# Side-chain replacements in a nanobody designed against a Companilactobacillus protein

The target is a glyoxalase bleomycin resistance protein dioxygenase superfamily protein from Companilactobacillus.

Target sequence: MIYVDDVDMSVEFWTEEFGANVVARQTLNGGYQNVIVGISSEVELSIFPRDYIRIYSPEVAENVPSLMFFSNDFDKLHDELISAGEITEVNGVLTFNFQDPEGNYFVVAKAE

Starting nanobody (numbered sequentially along the chain): EVQLVESGGGLVQAGGSLRLSCVASGISIGSASLAWYRQPPGNERDWVATIFGRYTGYADSVKGRFTVSRDNAKNTLYLQMNSLEPEDTATYYCWDNSLRIWGQGTLVTVSS

A model of the two together, with the target as the first chain:
């Protein structure tokens, strides 16, 4: 799960930059909506409005995700992500970080 | 040294317009995630708008009235505020999501 200020902006970022697809939109209490995007056939990211989380699960509302994605599209993602950092090697694996619109850091590792 | 300096605040009548500026130094804003927050008198800071590359997001209370933008040549973030209401009265702050730094703020007062 990630918690965001603008769900539509985050969905646009993940679909346009990371190639994710919208899997579902779900209605929440209070007229809020979460969106599930598919990162791969086996990995989904659930995007929740932070205002909803502050009301219904305030204890986690300020949590920051720490995620690594293994990708077969490593070079393409590095070229296309707005905030892609320099490629580094960690334990023999090529990696770089990037940020989402919320300023959360994520890591892409080269799948091999 | 990285600095964010807001300007353009002032007194405006309800229904009026105002444009805020946030000049950055020490960074290039072209790939940064930048946001506007506001703190109404006696209240907490509330998120207003975010810009990250071509992606923008807005709080529901300002959608359709406020527009965030930037000028990379001037290294400046803008907030165009239209159809202002007394409830928009606040100190407005510029925020860098990556570096987690605030500007000093600029006061906007909307009179009825």

All structures and binding effects described here are computed estimates, and only experiments could confirm them.

## 1. T50W/N97Y

With the starting nanobody as the template, T50W/N97Y gives a large predicted loss. In the template, framework residue T50 rests against target M9, and N97 in CDR3 lies against target E102. The variant cannot be placed reliably on the target. Either aromatic ring may be too bulky, but their effects cannot be separated.

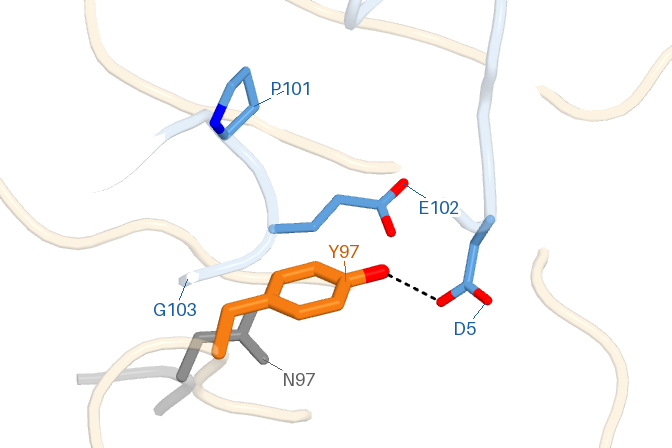
N97Y near target D5, P101, E102 and G103, with the old side chain gray, the new one orange and target residues blue. These views use one predicted model apiece and draw its polar contacts as dashes; the discussion ignores those that don't recur across predictions.

## 2. S33A

S33A leaves the modelled interaction essentially unchanged. This CDR1 serine hydrogen-bonds to the backbone of target P101. Alanine lacks the hydroxyl and instead leans on the proline, while binder N97 gains a hydrogen bond to that backbone. These contacts may offset the missing bond. The template keeps serine.

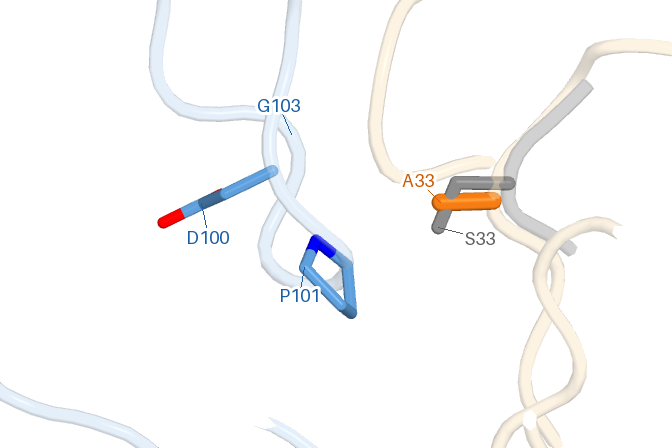
S33A beside target D100, P101 and G103.

## 3. Y55R

Y55R is predicted to destabilize the complex greatly. In CDR2, Y55 contacts target helix residues M9, E12, F13, E16 and E17 and loop residue I82, and hydrogen-bonds to E17. Arginine might seem suited to the glutamates, yet no dependable binding arrangement emerges. Its charge probably cannot substitute for the ring's broad packing surface.

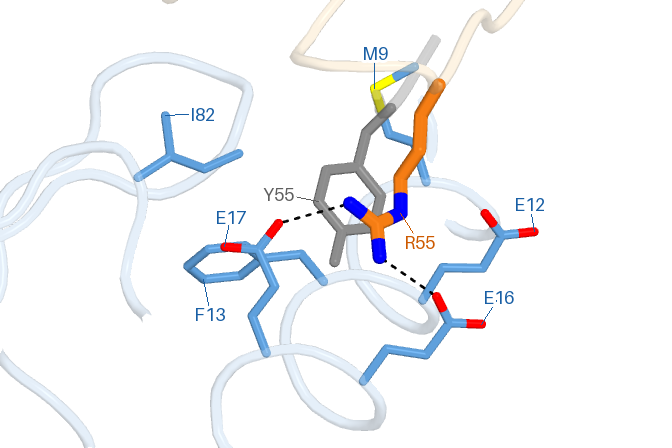
Y55R among target M9, E12, F13, E16, E17 and I82.

## 4. T50W/Y58N

With T50W/Y58N, the modelled interaction gets much weaker. The template's T50 touches target M9, and Y58 in CDR2 makes a backbone hydrogen bond to target D6; the variant's contacts are uncertain. Two large losses now share T50W, suggesting limited room near M9, although neither tests tryptophan alone.

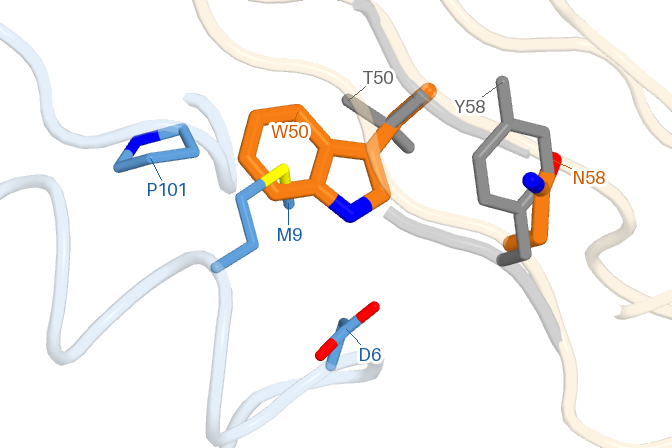
T50W/Y58N overlaid on the template's pose, with target D6, M9 and P101.

## 5. Y55N

Y55N produces a large predicted loss. Asparagine can form hydrogen bonds, but it is probably too short to reach target E17 while covering M9 and F13 as tyrosine does. This is an inference from the template, since the variant has no well-defined position on the target.

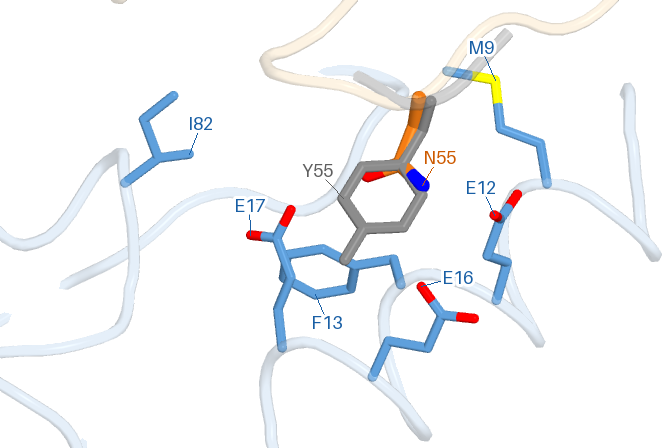
Y55N with target M9, E12, F13, E16, E17 and I82.

## 6. S33P/G57N

S33P/G57N is expected to destabilize the complex severely. Proline removes the hydroxyl available to the backbone of target P101 and constrains CDR1. Asparagine adds a side chain in CDR2 where G57 only grazes target D6 and M9. Either replacement could distort its loop, but the variant's placement is too uncertain to tell.

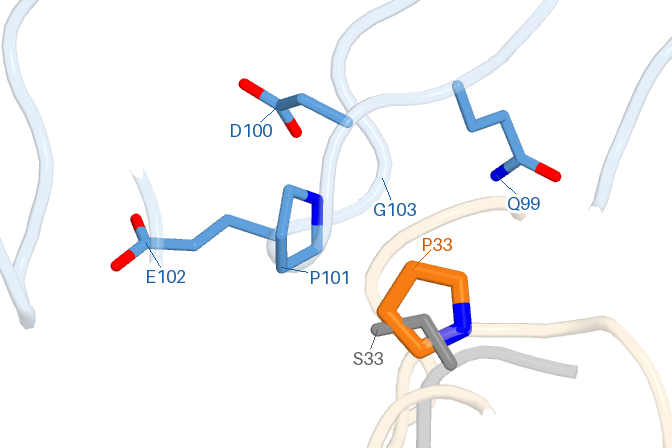
S33P next to target residues Q99 through G103.

## 7. Y55V

Y55V makes the modelled interaction weaker, though less drastically than Y55R or Y55N. Valine offers nonpolar surface but has neither tyrosine's reach along the target helix nor a hydroxyl for target E17. Its contacts cannot be assigned with confidence, so the smaller penalty remains unexplained.

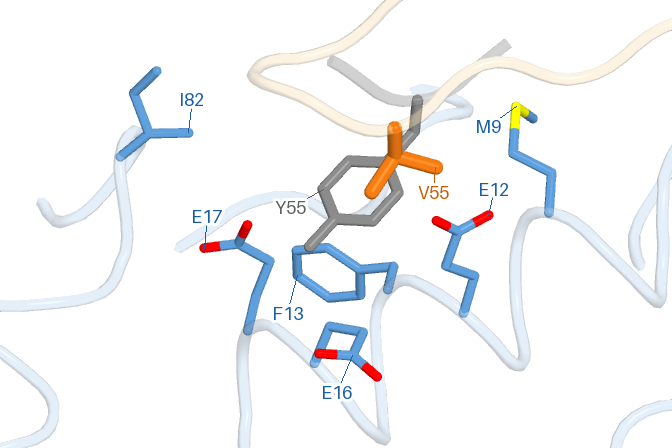
Y55V alongside target M9, E12, F13, E16, E17 and I82.

## 8. F52H/S98F

For F52H/S98F, the predicted loss is large. Binder F52 in CDR2 sits among target F13, I82, S83, Q99, D100 and P101, while S98 in CDR3 hydrogen-bonds to target Q99. The smaller, more polar histidine may fill the first site poorly, and phenylalanine replaces a hydroxyl with bulk at the second. No reliable complex is available to distinguish these effects.

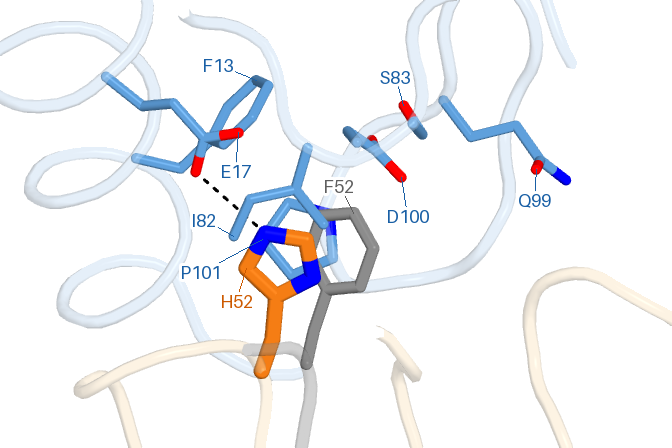
F52H with target F13, E17, I82, S83 and Q99 through P101.

## 9. G53S

G53S is predicted to be about neutral. Glycine at this CDR2 position only brushes target I82, whereas serine settles against it. There is apparently room for a side chain, but a small polar group may gain little from touching isoleucine. The replacement is not carried forward.

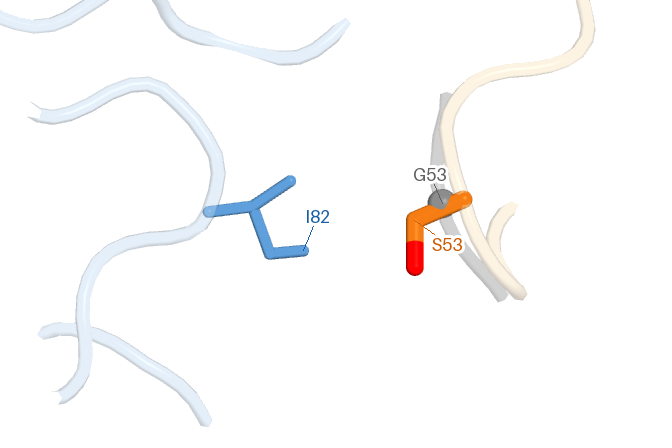
G53S beside target I82.

## 10. Y55M

Under Y55M, the modelled interaction becomes far weaker. Methionine is long and nonpolar, but it lacks tyrosine's flat ring and cannot donate a side-chain hydrogen bond to target E17. The binding geometry is unresolved. Together with the arginine, asparagine and valine variants, this suggests that the target helix favors tyrosine's combination of shape and hydroxyl.

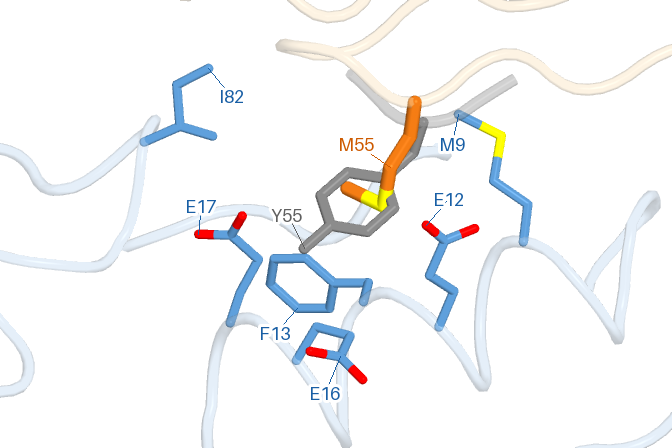
Y55M near target M9, E12, F13, E16, E17 and I82.

## 11. S98Y

S98Y is predicted to destabilize the complex. The template's serine hydrogen-bonds to target Q99. Tyrosine also has a hydroxyl, but holds it much farther from the backbone, where it probably cannot reproduce that bond. The variant yields no trustworthy arrangement in which to check this.

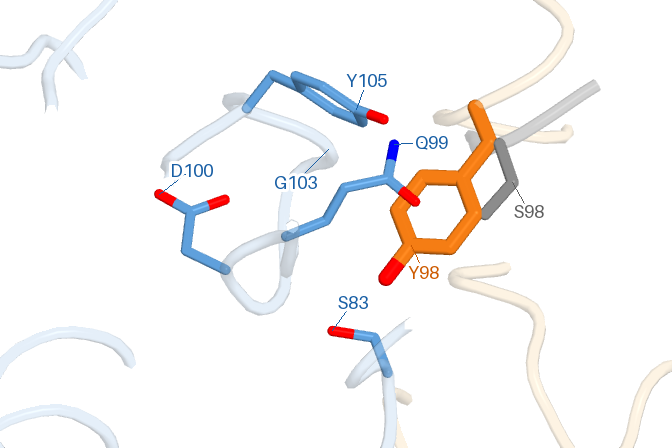
S98Y with target S83, Q99, D100, G103 and Y105.

## 12. G57V/S98G

G57V/S98G brings a steep predicted loss. Valine puts a branched side chain at a position close to target D6 and M9, while glycine removes the serine hydroxyl near target Q99. Crowding, a missing hydrogen bond or altered loop flexibility could each contribute, but the new contacts are undetermined.

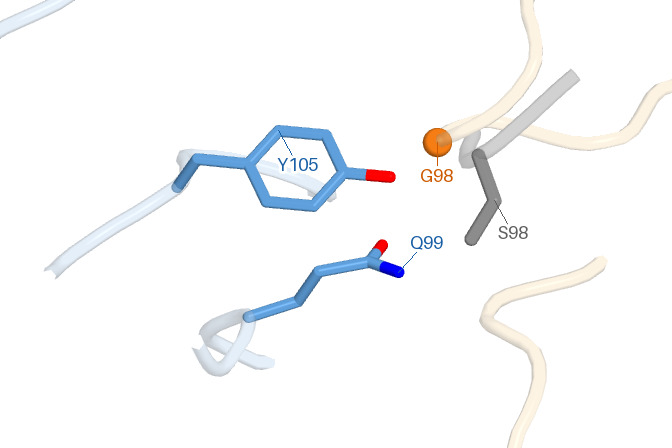
S98G near target Q99 and Y105.

## 13. R54Y/G57F

R54Y/G57F greatly weakens the modelled interaction. Binder R54 in CDR2 forms salt bridges with target E16 and E17, which neutral tyrosine cannot retain. Phenylalanine adds a large ring near target D6 and M9, and the variant has no clear binding orientation. Every G57 replacement so far accompanies a large loss, but always with a second change that could account for it.

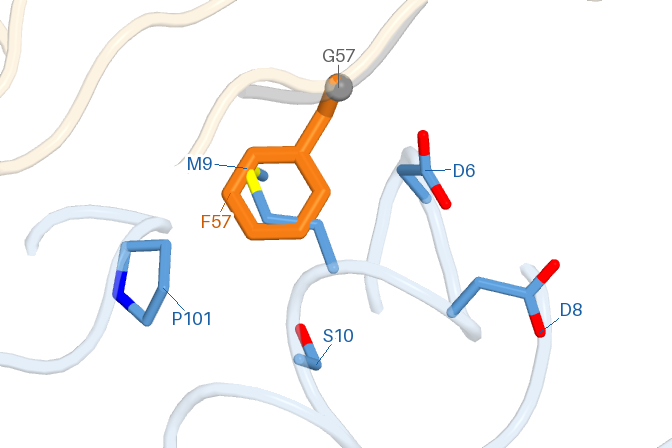
G57F overlaid on the template's pose, with target D6, D8, M9, S10 and P101.

## 14. G30R

G30R gives a predicted gain. Neither glycine nor arginine at this CDR1 position touches the target consistently, so direct contacts do not explain the result. Longer-range attraction to the acidic target or a change in loop shape is possible. This variant becomes the template.

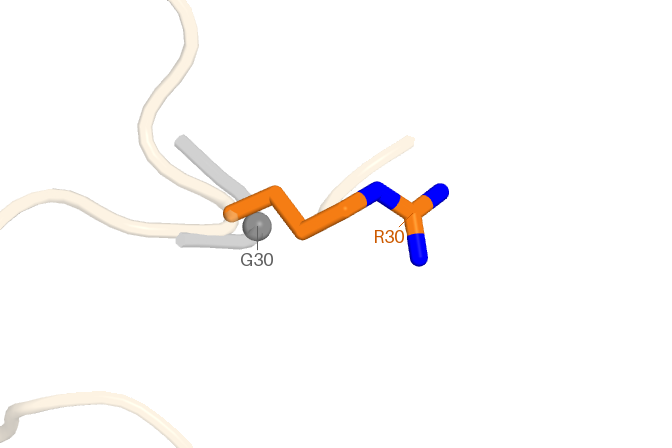
G30R, with no target residue close enough to be drawn.

## 15. G53H/Y58F

With G53H/Y58F, the modelled interaction gets stronger. H53 lies against target I82, which glycine scarcely reached, while binder F52 and Y55 give up their contacts with that residue. F58 retains the backbone hydrogen bond to target D6, which needs no tyrosine hydroxyl. A histidine ring may cover I82 better than serine does in G53S, but neither replacement can be credited alone. Both join G30R in the template.

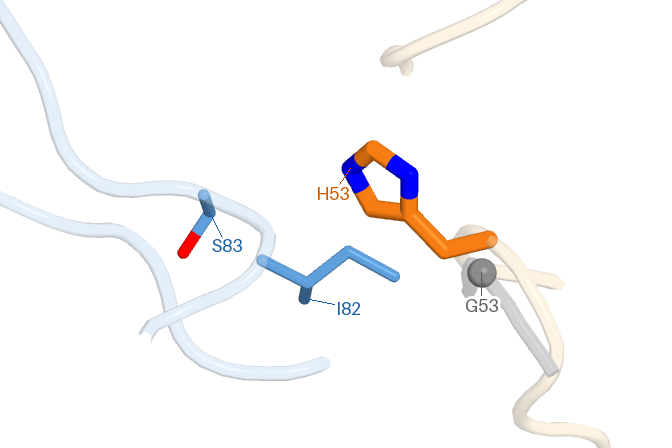
G53H beside target I82 and S83.

## 16. F52P/Y55A

F52P/Y55A is predicted to destabilize the complex sharply. In this template, F52 meets target S83, Q99, D100 and P101, while Y55 covers target M9, E12, F13 and E17 and hydrogen-bonds to E17. Removing both rings probably strips away much of the central packing, and proline may also reshape CDR2. No convincing bound arrangement results, and the template is retained.

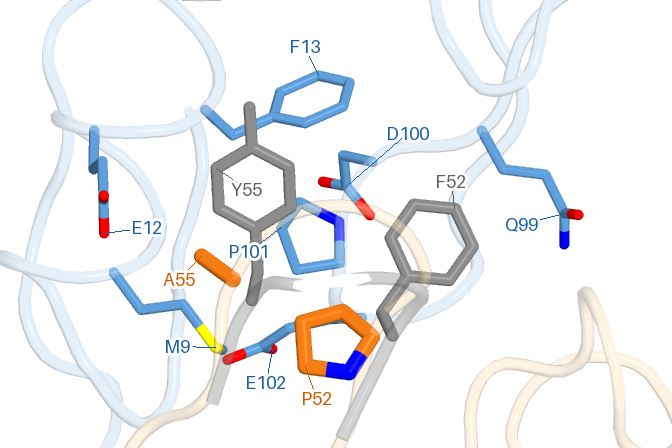
F52P/Y55A overlaid on the template's pose, with target M9, E12, F13 and Q99 through E102.

## 17. N97K

N97K is predicted to stabilize the complex. Asparagine simply rests against target E102; lysine keeps that contact and adds salt bridges to target D5 and E102. Its long, positively charged side chain appears well suited to linking these acidic loops, enough to outweigh any repulsion from nearby target R50. The replacement is kept.

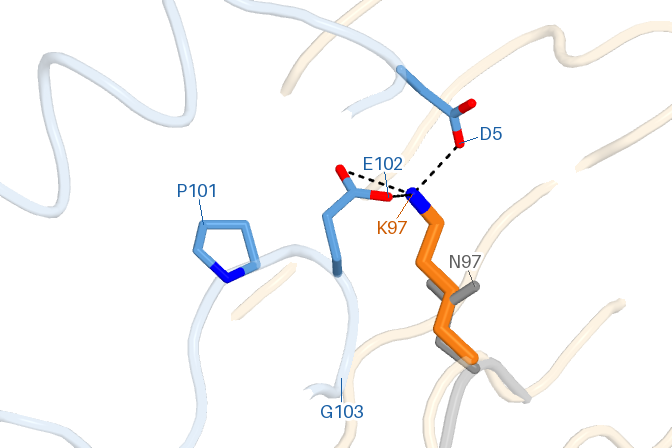
N97K with target D5, P101, E102 and G103.

## Final design and target preferences

The best design carries G30R/G53H/Y58F/N97K. It shows a large predicted gain over the starting nanobody, and its interface is modelled with moderate confidence.

Final sequence: EVQLVESGGGLVQAGGSLRLSCVASGISIRSASLAWYRQPPGNERDWVATIFHRYTGFADSVKGRFTVSRDNAKNTLYLQMNSLEPEDTATYYCWDKSLRIWGQGTLVTVSS

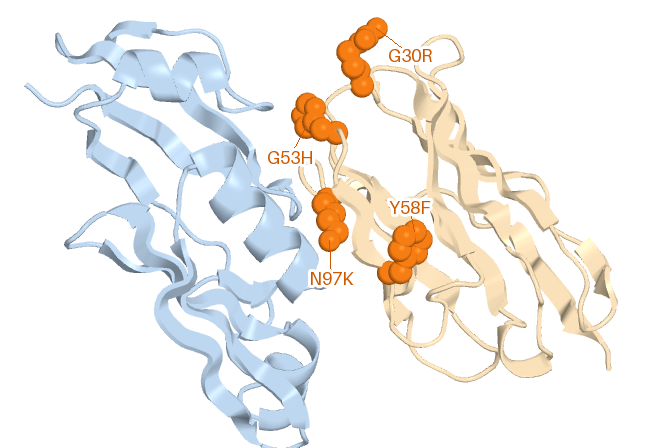
The final complex, with the target pale blue, the binder pale orange and the side chains changed by G30R/G53H/Y58F/N97K as orange spheres.

The predictions favor an aromatic CDR2 flanked by positive charges. Binder Y55 has the clearest support: it covers the target helix and hydrogen-bonds to E17, and every single replacement tried there weakens the modelled interaction. Binder F52 spans target F13, S83 and Q99 through P101, while H53 covers target I82, although the contribution of neither ring is isolated. On the flanks, binder R54 pairs with target E16 and E17, and binder K97 with target D5 and E102. Arginine at binder position 30 is also favored, without a persistent contact.

Elsewhere, the predictions favor small binder side chains. Position 33 accepts serine or alanine beside target P101, and S98 hydrogen-bonds to target Q99 and, in the final design, the backbone of target G103. Binder W47 rests on target D5 and D6 but is untested, and position 58 keeps its backbone bond with either tyrosine or phenylalanine.

The changes most clearly to avoid are replacing binder Y55 and placing a large ring at position 98. Tryptophan at 50, proline at 33, a side chain at 57 and loss of F52 or R54 also warrant caution, though their predicted penalties come only from paired replacements.